# Fitting a nanobody to a ferredoxin-type protein

A phenylalanine sat on a loop of our target, between an arginine and an aspartate: a greasy ring with opposite charges for neighbors. The target was a 4Fe-4S ferredoxin-type domain-containing protein from a Candidatus Bathyarchaeota archaeon, and the binder was a nanobody.

Target sequence: MTSEKSYILTEKCKRCEVCPPIQACPSKAFYRFDPDYPPVVDLEMCLGCGTCVETCPHKAVILKKPA

Starting nanobody: QVQLVESGGGLVQAGDSLRLSCAASGRTSSRSFMGWFRQALGKEREFVAVIDVRLGPTYYTDSVKGRFTISRDNAKNTVYLQMNSLKPEDTAVYYCARPDPDSTGYLSSEKNVDYWGQGTQVTVSS

This is the structural model for those sequences.
């Protein structure tokens, strides 16, 4: 049974200077190339715990099943 | 600890291509990034390209998009920078870099680089 993973809604992401999901993710599944870009989610490292959904103040992170 | 050794630099004409190589030795983590920075004479070192060597995503500075390609050969612990359509403004010392895989900062920032190579000179004459 495939568990849900974190995905970024780029249209909602405000590219915050400090990204709360990057700070809070227990498996460090989020990383960022550049200030002008949203973070990348490493789906292999993501535990599906939902912490990032709650910590993003702009609701730019959702849980869904991978394709 | 990690050692990075660049090769492939040289003197070429505008419009030519070069491929730089960076061989990594030493222990790597499960998530690993490798990248290239460059420093032209009298300028600060600037970001060029980075790759997530495990998953493949890449990112480039705007001035090289469409001309430079970063790639990997994980069996050799090596990354490459294919530089096409070279211009005189690409003249610089090119440094291989390994960003801290656990940093919360930006992979395009030299402040988050753990290890640097010694650099290889690329000179593009008009």
């Amino acid at each position: 049974m495939t568990s849900e993973k974190s995905y970024i809604l780029t249209e909602k992401c405000k590219r915050c200077e400090v990204c709360p999901p990057i700070q809070a993710c227990p498996s460090k599944a989020f990383y960022r190339f550049d200030p002008d870009y949203p973070p990348v989610v490493d789906l292999e490292m993501c535990l599906g715990c939902g912490t990032c959904v709650e910590t993003c103040p702009h609701k730019a992170v959702i849980l869904k099943k991978p394709a | 600890q990690v050692q990075l050794v660049e090769s492939g630099g040289g003197l070429v004409q505008a419009g030519d291509s070069l491929r730089l190589s960076c061989a990594a030795s030493g222990r790597t983590s499960s998530r690993s990034f490798m990248g290239w920075f460059r420093q032209a004479l009298g300028k600060e070192r600037e970001f060029v390209a980075v790759i997530d060597v495990r998953l493949g995503p890449t990112y480039y500075t705007d001035s090289v998009k469409g001309r430079f390609t970063i790639s990997r050969d994980n069996a050799k612990n090596t990354v490459y920078l294919q530089m096409n359509s070279l211009k005189p403004e690409d003249t610089a010392v090119y440094y291989c870099a390994r960003p801290d895989p656990d940093s919360t900062g930006y992979l395009s920032s030299e402040k988050n680089v753990d290890y640097w190579g010694q650099g290889t000179q690329v000179t593009v004459s008009s």

Every structure and every verdict on binding was computed, not measured. Numbering ran sequentially along each chain, with no antibody scheme, and both chains had an F33.

At the start, the binder's CDR1 lay against target Y31, and CDR2 reached from target F33 to the acidic D42 and E44. CDR3 paired backbone to backbone with target R32 and F33. A script chose the mutations, always in the binder, and each candidate was built from the incumbent, the best design so far, and compared with it.

## 1. F33H and Y59R

Our calculations indicated that F33H with Y59R strongly disfavored complex formation. No reliable pose emerged. Binder F33 had rested on target Y31, while Y59 had covered target F33, D34 and Y37 and hydrogen-bonded to D34. More polar side chains may have suited those aromatic surfaces poorly.

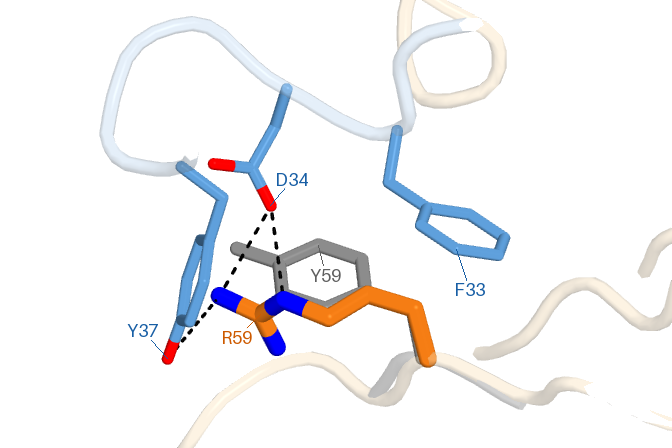
Y59R beside target F33, D34 and Y37, with the old side chain gray, the new one orange and the target blue. The close-ups each come from a single predicted structure, whose polar contacts are dashed; a bond that most other predictions lack is treated as absent in the text.

## 2. F33Y and S108Y

The F33Y, S108Y candidate was compared with the incumbent, and its predicted binding was judged far worse. Its placement was uncertain. In CDR3, S108 had hydrogen-bonded to target D34 and the backbone of target F33, close quarters that a tyrosine might have crowded.

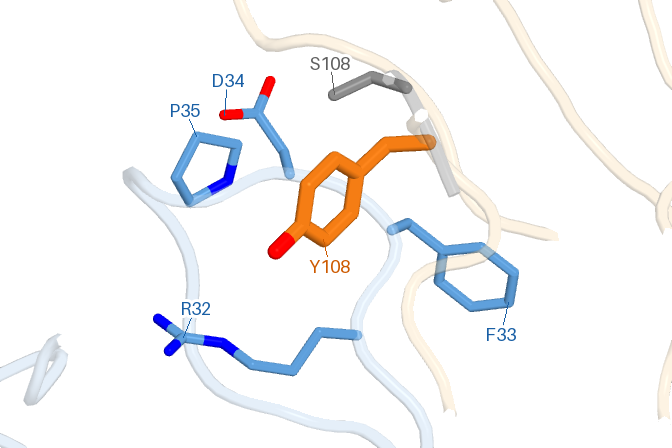
S108Y with target R32, F33, D34 and P35.

## 3. D52N, P57T and L107F

When D52N, P57T and L107F were modeled, the complex was destabilized. N52 kept the hydrogen bond to target Y31 and removed a like charge near target D42, but lost its packing on Y31. Positions 57 and 107 kept their partners. Relieving the apparent repulsion was not enough in this combination.

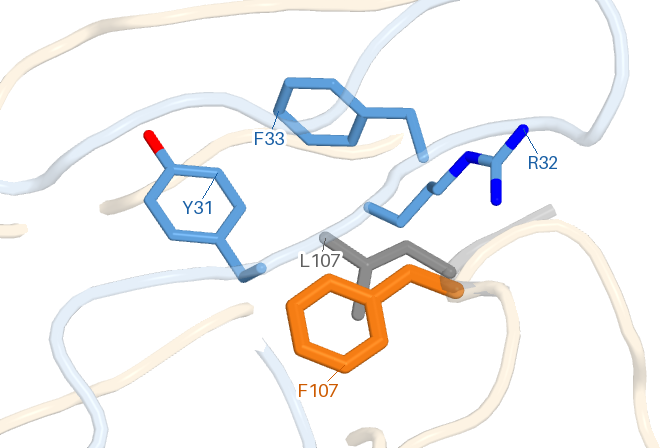
L107F with target Y31, R32 and F33.

## 4. P57L, Y106F and D114A

With P57L, Y106F and D114A, predicted binding moved upward, and this candidate became the incumbent. L57 still lay on target F33, perhaps offering more nonpolar surface than proline. F106 stayed against target R32, D34 and P35, giving up contact with target F33 and the hydrogen bond to the target's E17 backbone. Position 114 had no stable contact either way, and credit could not be divided.

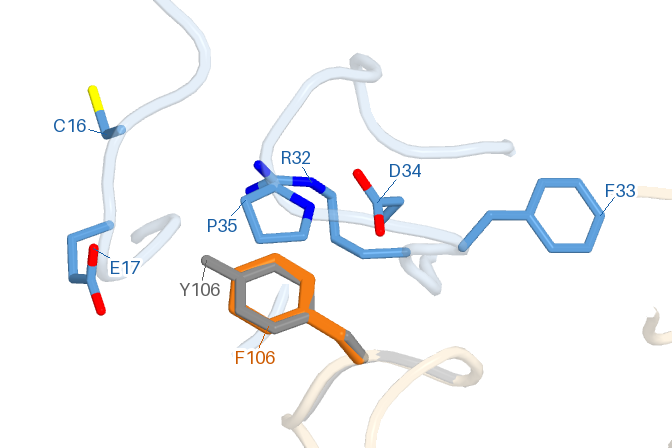
Y106F with target E17, R32, D34 and P35.

## 5. T104G, F106Y and K111R

If T104G, F106Y and K111R were introduced, binding was expected to weaken. Y106 regained the hydrogen bond to target E17, but G104 only grazed target I22, the helix residue that threonine had leaned on. Position 111 stayed clear of the target. The lost packing may have outweighed the restored bond.

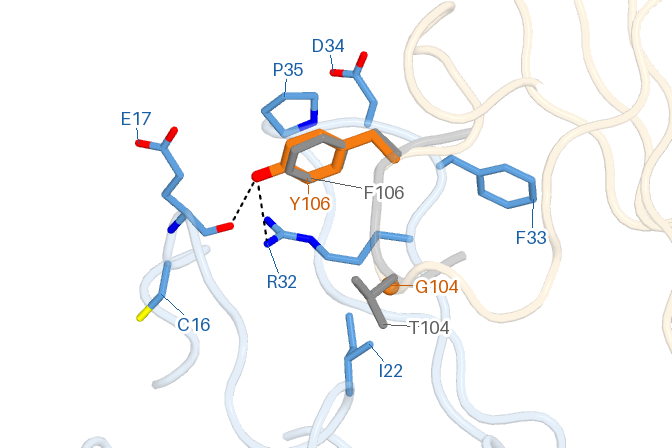
F106Y and T104G with target E17, I22, R32 and P35.

## 6. R54Y, T58M and L107W

Calculation indicated that R54Y, T58M and L107W heavily disfavored the complex. No trustworthy arrangement was found. Tyrosine could not replace the salt bridges from R54 to target D42 and E44, and tryptophan may have overfilled L107's place against target Y31 and F33. T58 had been peripheral.

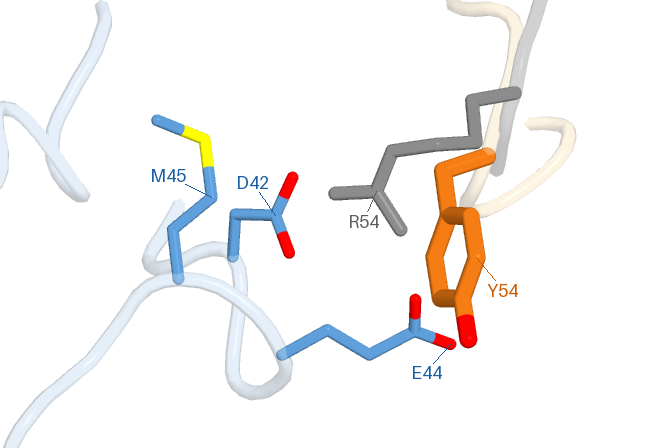
R54Y, laid onto the earlier design's pose, with target D42, E44 and M45.

## 7. D52R, Y59F and T104Y

The D52R, Y59F, T104Y candidate was predicted to bind far worse than the incumbent. R52 formed a salt bridge with target D42 but left target Y31, while binder R54 and L55 both lost hold of D42. The new arginine seemed to compete with its neighbors. F59 kept its packing without the hydrogen bond to target D34, and Y104 lay on target I22 and Q23.

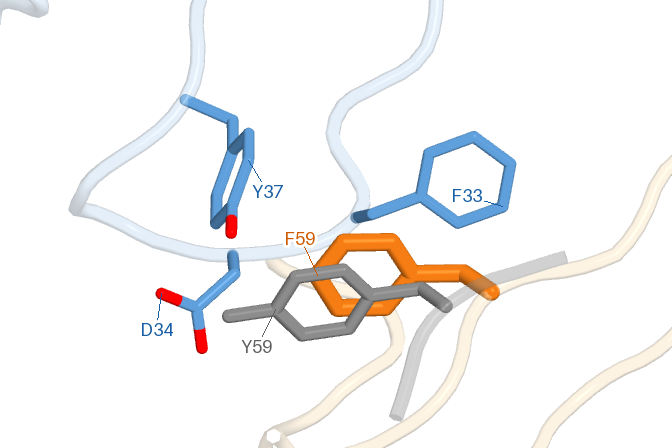
Y59F with target F33, D34 and Y37.

## 8. F33M, R54Y and S108G

When F33M, R54Y and S108G were modeled, the complex was severely destabilized. The binder found no convincing position. It had surrendered a ring against target Y31, the charge facing target D42 and E44, and the serine hydroxyl beside target D34. Any of these losses could have mattered.

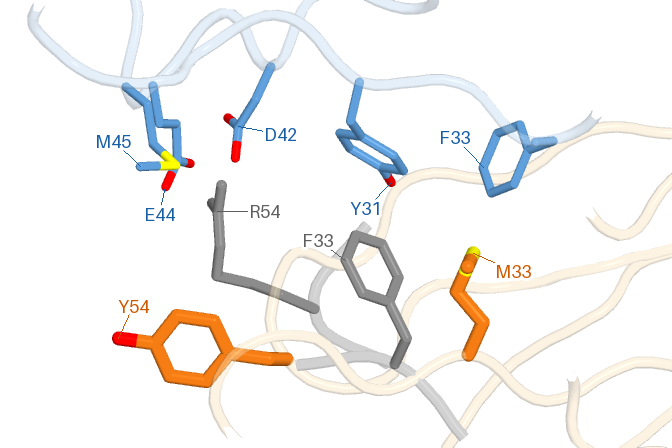
R54Y and F33M with target Y31, D42 and E44.

## 9. R31K, G105L and F106W

With R31K, G105L and F106W, predicted binding went sharply downward. The pose was unresolved. Binder R31 had hydrogen-bonded to the target's K28 backbone and lain against target Y31 and M45, which the shorter lysine might not reproduce. The other mutations added bulk to CDR3 near target R32.

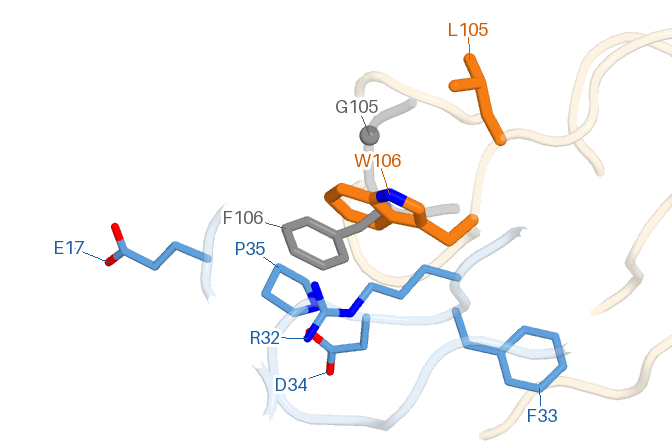
F106W and G105L with target R32, D34 and P35.

## 10. T104Y and F106W

With T104Y and F106W introduced, binding was expected to weaken greatly. No dependable complex appeared. Y104 had fitted against target I22 in candidate 7, albeit in a poor design, so some suspicion fell on tryptophan as too large for the surface of target R32, D34 and P35.

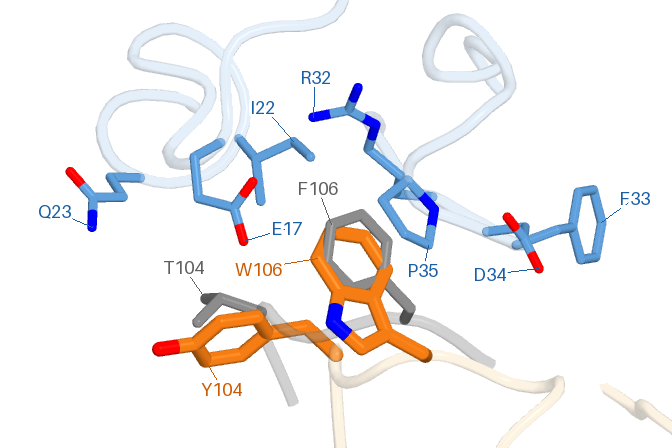
F106W and T104Y with target I22, R32, D34 and P35.

## 11. R31A and V50I

Our calculations indicated that R31A with V50I strongly disfavored binding. There was no credible pose to inspect. Alanine lacked arginine's reach toward target K28 and M45, while isoleucine added a carbon where V50 already met target F33. Either a gap or crowding was plausible.

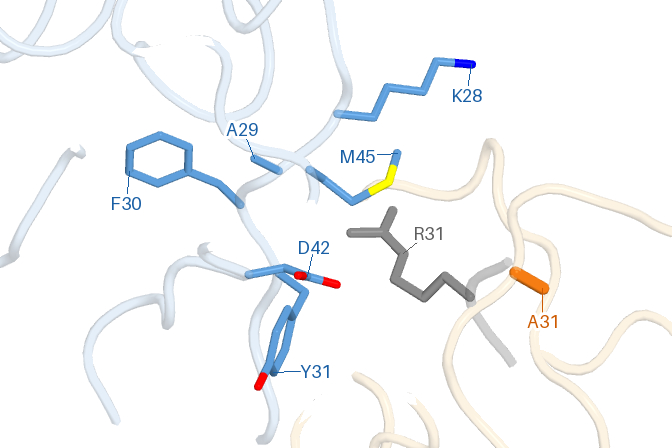
R31A with target K28, Y31 and M45.

## 12. F33Y and Y59D

The F33Y, Y59D candidate was judged far worse than the incumbent in predicted binding. Its docking was uncertain. Aspartate at 59 would have stripped cover from target F33 and Y37 and brought a like charge toward target D34. F33Y had now featured twice in poor candidates, though never alone.

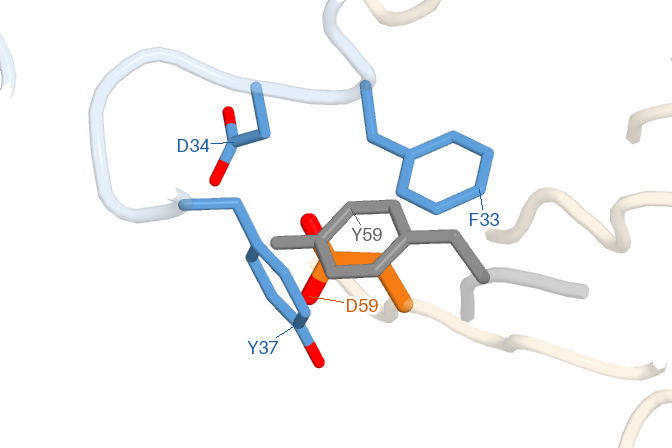
Y59D with target F33, D34 and Y37.

## 13. F33I and L57I

When F33I and L57I were modeled, the complex was destabilized. I33 still met target Y31, I57 still met target F33, and binder F106 gained contact with that same phenylalanine. These contacts did not explain the decline, although isoleucine's branching may have fitted less closely.

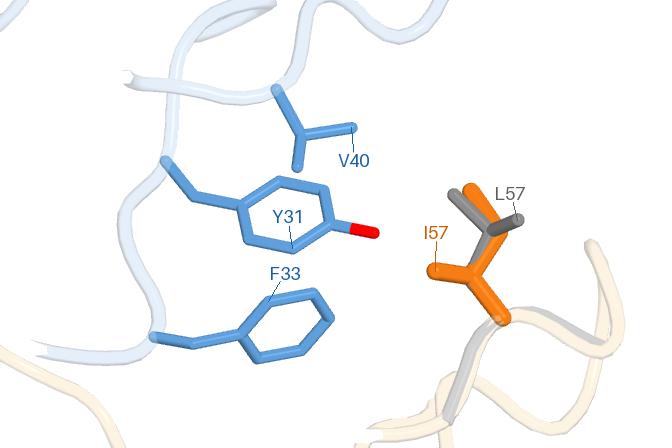
L57I with target Y31, F33 and V40.

## 14. Y59L and K111R

Y59L with K111R sent predicted binding upward, making this the new incumbent. Leucine kept the packing on target F33, D34 and Y37 without the hydrogen bond to D34, and binder F106 picked up target F33. R111 had no lasting contact, so a better nonpolar fit at 59 was the likelier, though unisolated, explanation.

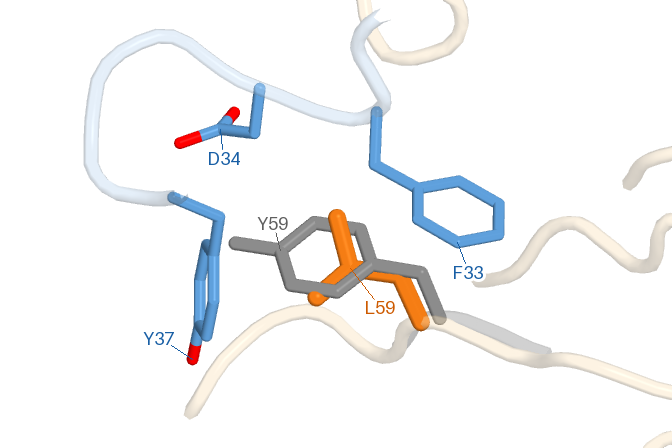
Y59L with target F33, D34 and Y37.

## 15. D52G, L55V and L59R

If D52G, L55V and L59R were introduced, binding was expected to fall steeply. No pose could be trusted. Glycine removed the side chain bonded to target Y31, valine shortened the one against target D42, and arginine again put charge beside target F33 and Y37.

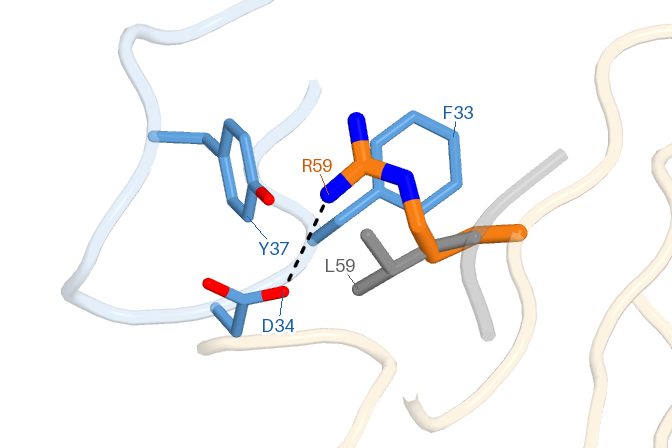
L59R with target F33, D34 and Y37.

## 16. S32N, P99Y and S103V

Our calculations indicated that S32N, P99Y and S103V favored complex formation, and this candidate took over as incumbent. None of these positions held a steady target contact before or after. Elsewhere, binder R31 settled against target K28, and F106 left target F33. The contacts gave no clear reason, though CDR1 and CDR3 may have been subtly reshaped.

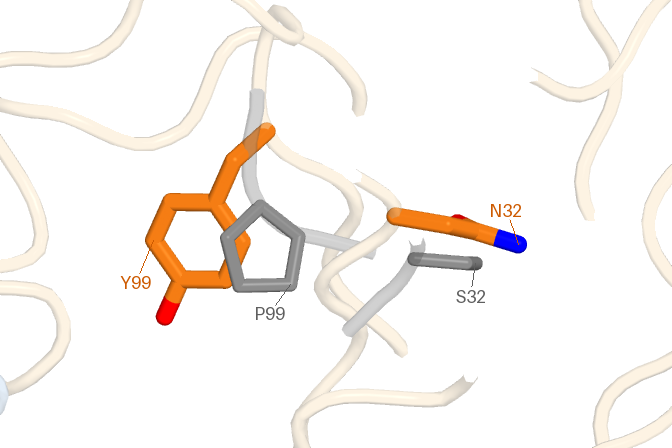
S32N and P99Y, with no target residue close enough to be drawn.

## 17. L57Y, L59P and F106G

The L57Y, L59P, F106G candidate had far worse predicted binding than the incumbent. It lacked a reliable pose. Both leucines on target F33 were gone, proline may have distorted the binder's strand, and glycine removed the ring lying on target E17, R32, D34 and P35.

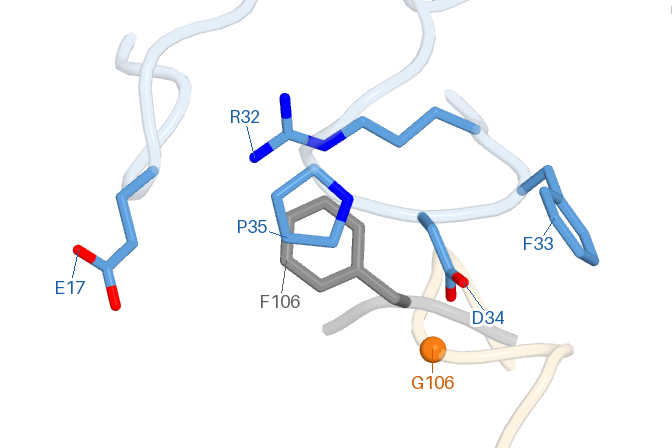
F106G with target E17, R32, D34 and P35.

## 18. S30G and T58L

When S30G and T58L were modeled, the complex was destabilized. Position 30 lost its faint touch on target M45, L58 merely skimmed target F33 as threonine had, and binder R31 no longer rested against target K28. Glycine may have loosened CDR1.

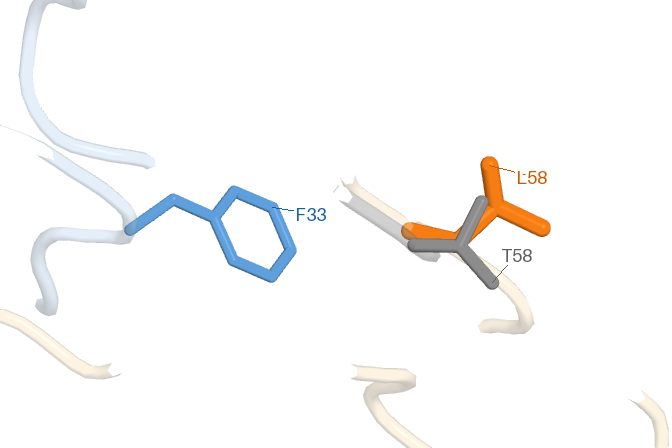
T58L with target F33.

## 19. L59Y, F106Y and L107V

With L59Y, F106Y and L107V, predicted binding turned sharply downward. Y59 recovered its hydrogen bond to target D34, but Y106 lost touch with target E17. V107 kept the backbone pairing and added packing on target R32. Binder R31 traded packing on target K28 for Y31, and S108 eased away from packing on D34. These modest shifts did not readily explain so large a drop.

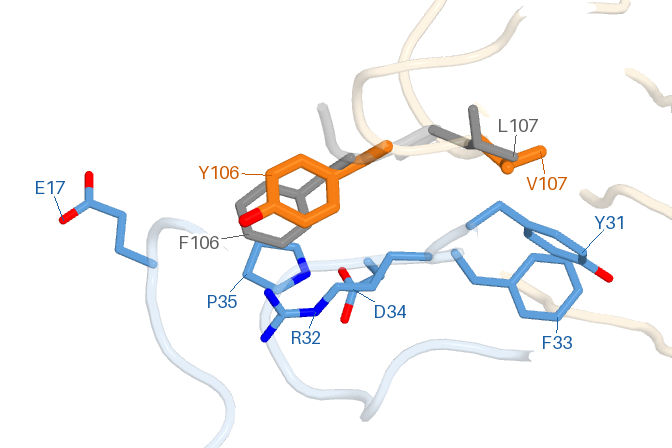
F106Y and L107V with target E17, Y31, R32 and F33.

## What the target wanted

The best design was candidate 16, carrying S32N, P57L, Y59L, P99Y, S103V, Y106F, K111R and D114A. Its interface was modeled with confidence, and its predicted binding was far better than at the start.

Final nanobody: QVQLVESGGGLVQAGDSLRLSCAASGRTSSRNFMGWFRQALGKEREFVAVIDVRLGLTLYTDSVKGRFTISRDNAKNTVYLQMNSLKPEDTAVYYCARYDPDVTGFLSSERNVAYWGQGTQVTVSS

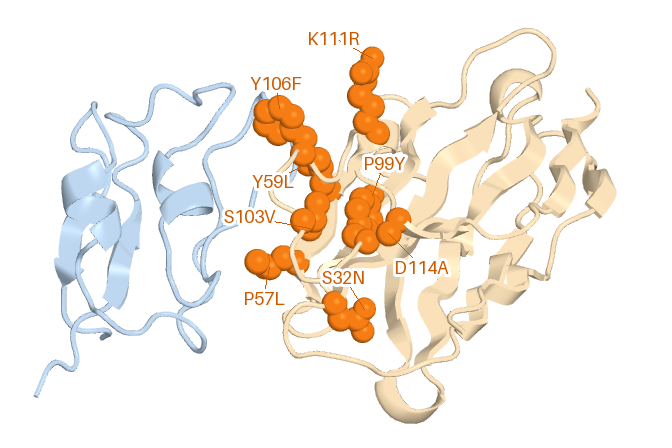
The final complex, with the target pale blue, the binder pale orange and the side chains that differ from the start as orange spheres.

Because mutations always came in groups, each preference remained an inference. The predictions favored surrounding target F33 with aliphatic side chains, namely binder V50, L57, L59 and L107. They favored phenylalanine at binder 106 over target R32, D34 and P35, and at binder 33 against target Y31, with T104 resting on target I22.

The favored polar anchors were the backbone pairing of binder L107 and S108 with target R32 and F33, and the hydrogen bond from S108 to target D34. Binder R31 held the target's K28 backbone, D52 held target Y31, and R54, with L55 alongside, engaged the acidic patch of target D42 and E44.

The predictions argued against charge or proline at binder 59, tryptophan at 106 or 107, a second arginine at 52, and replacing binder R31, F33, R54 or S108. Tyrosine hydroxyls at 59 and 106 appeared dispensable, and at those positions the calculations leaned toward a close nonpolar fit over an extra hydrogen bond.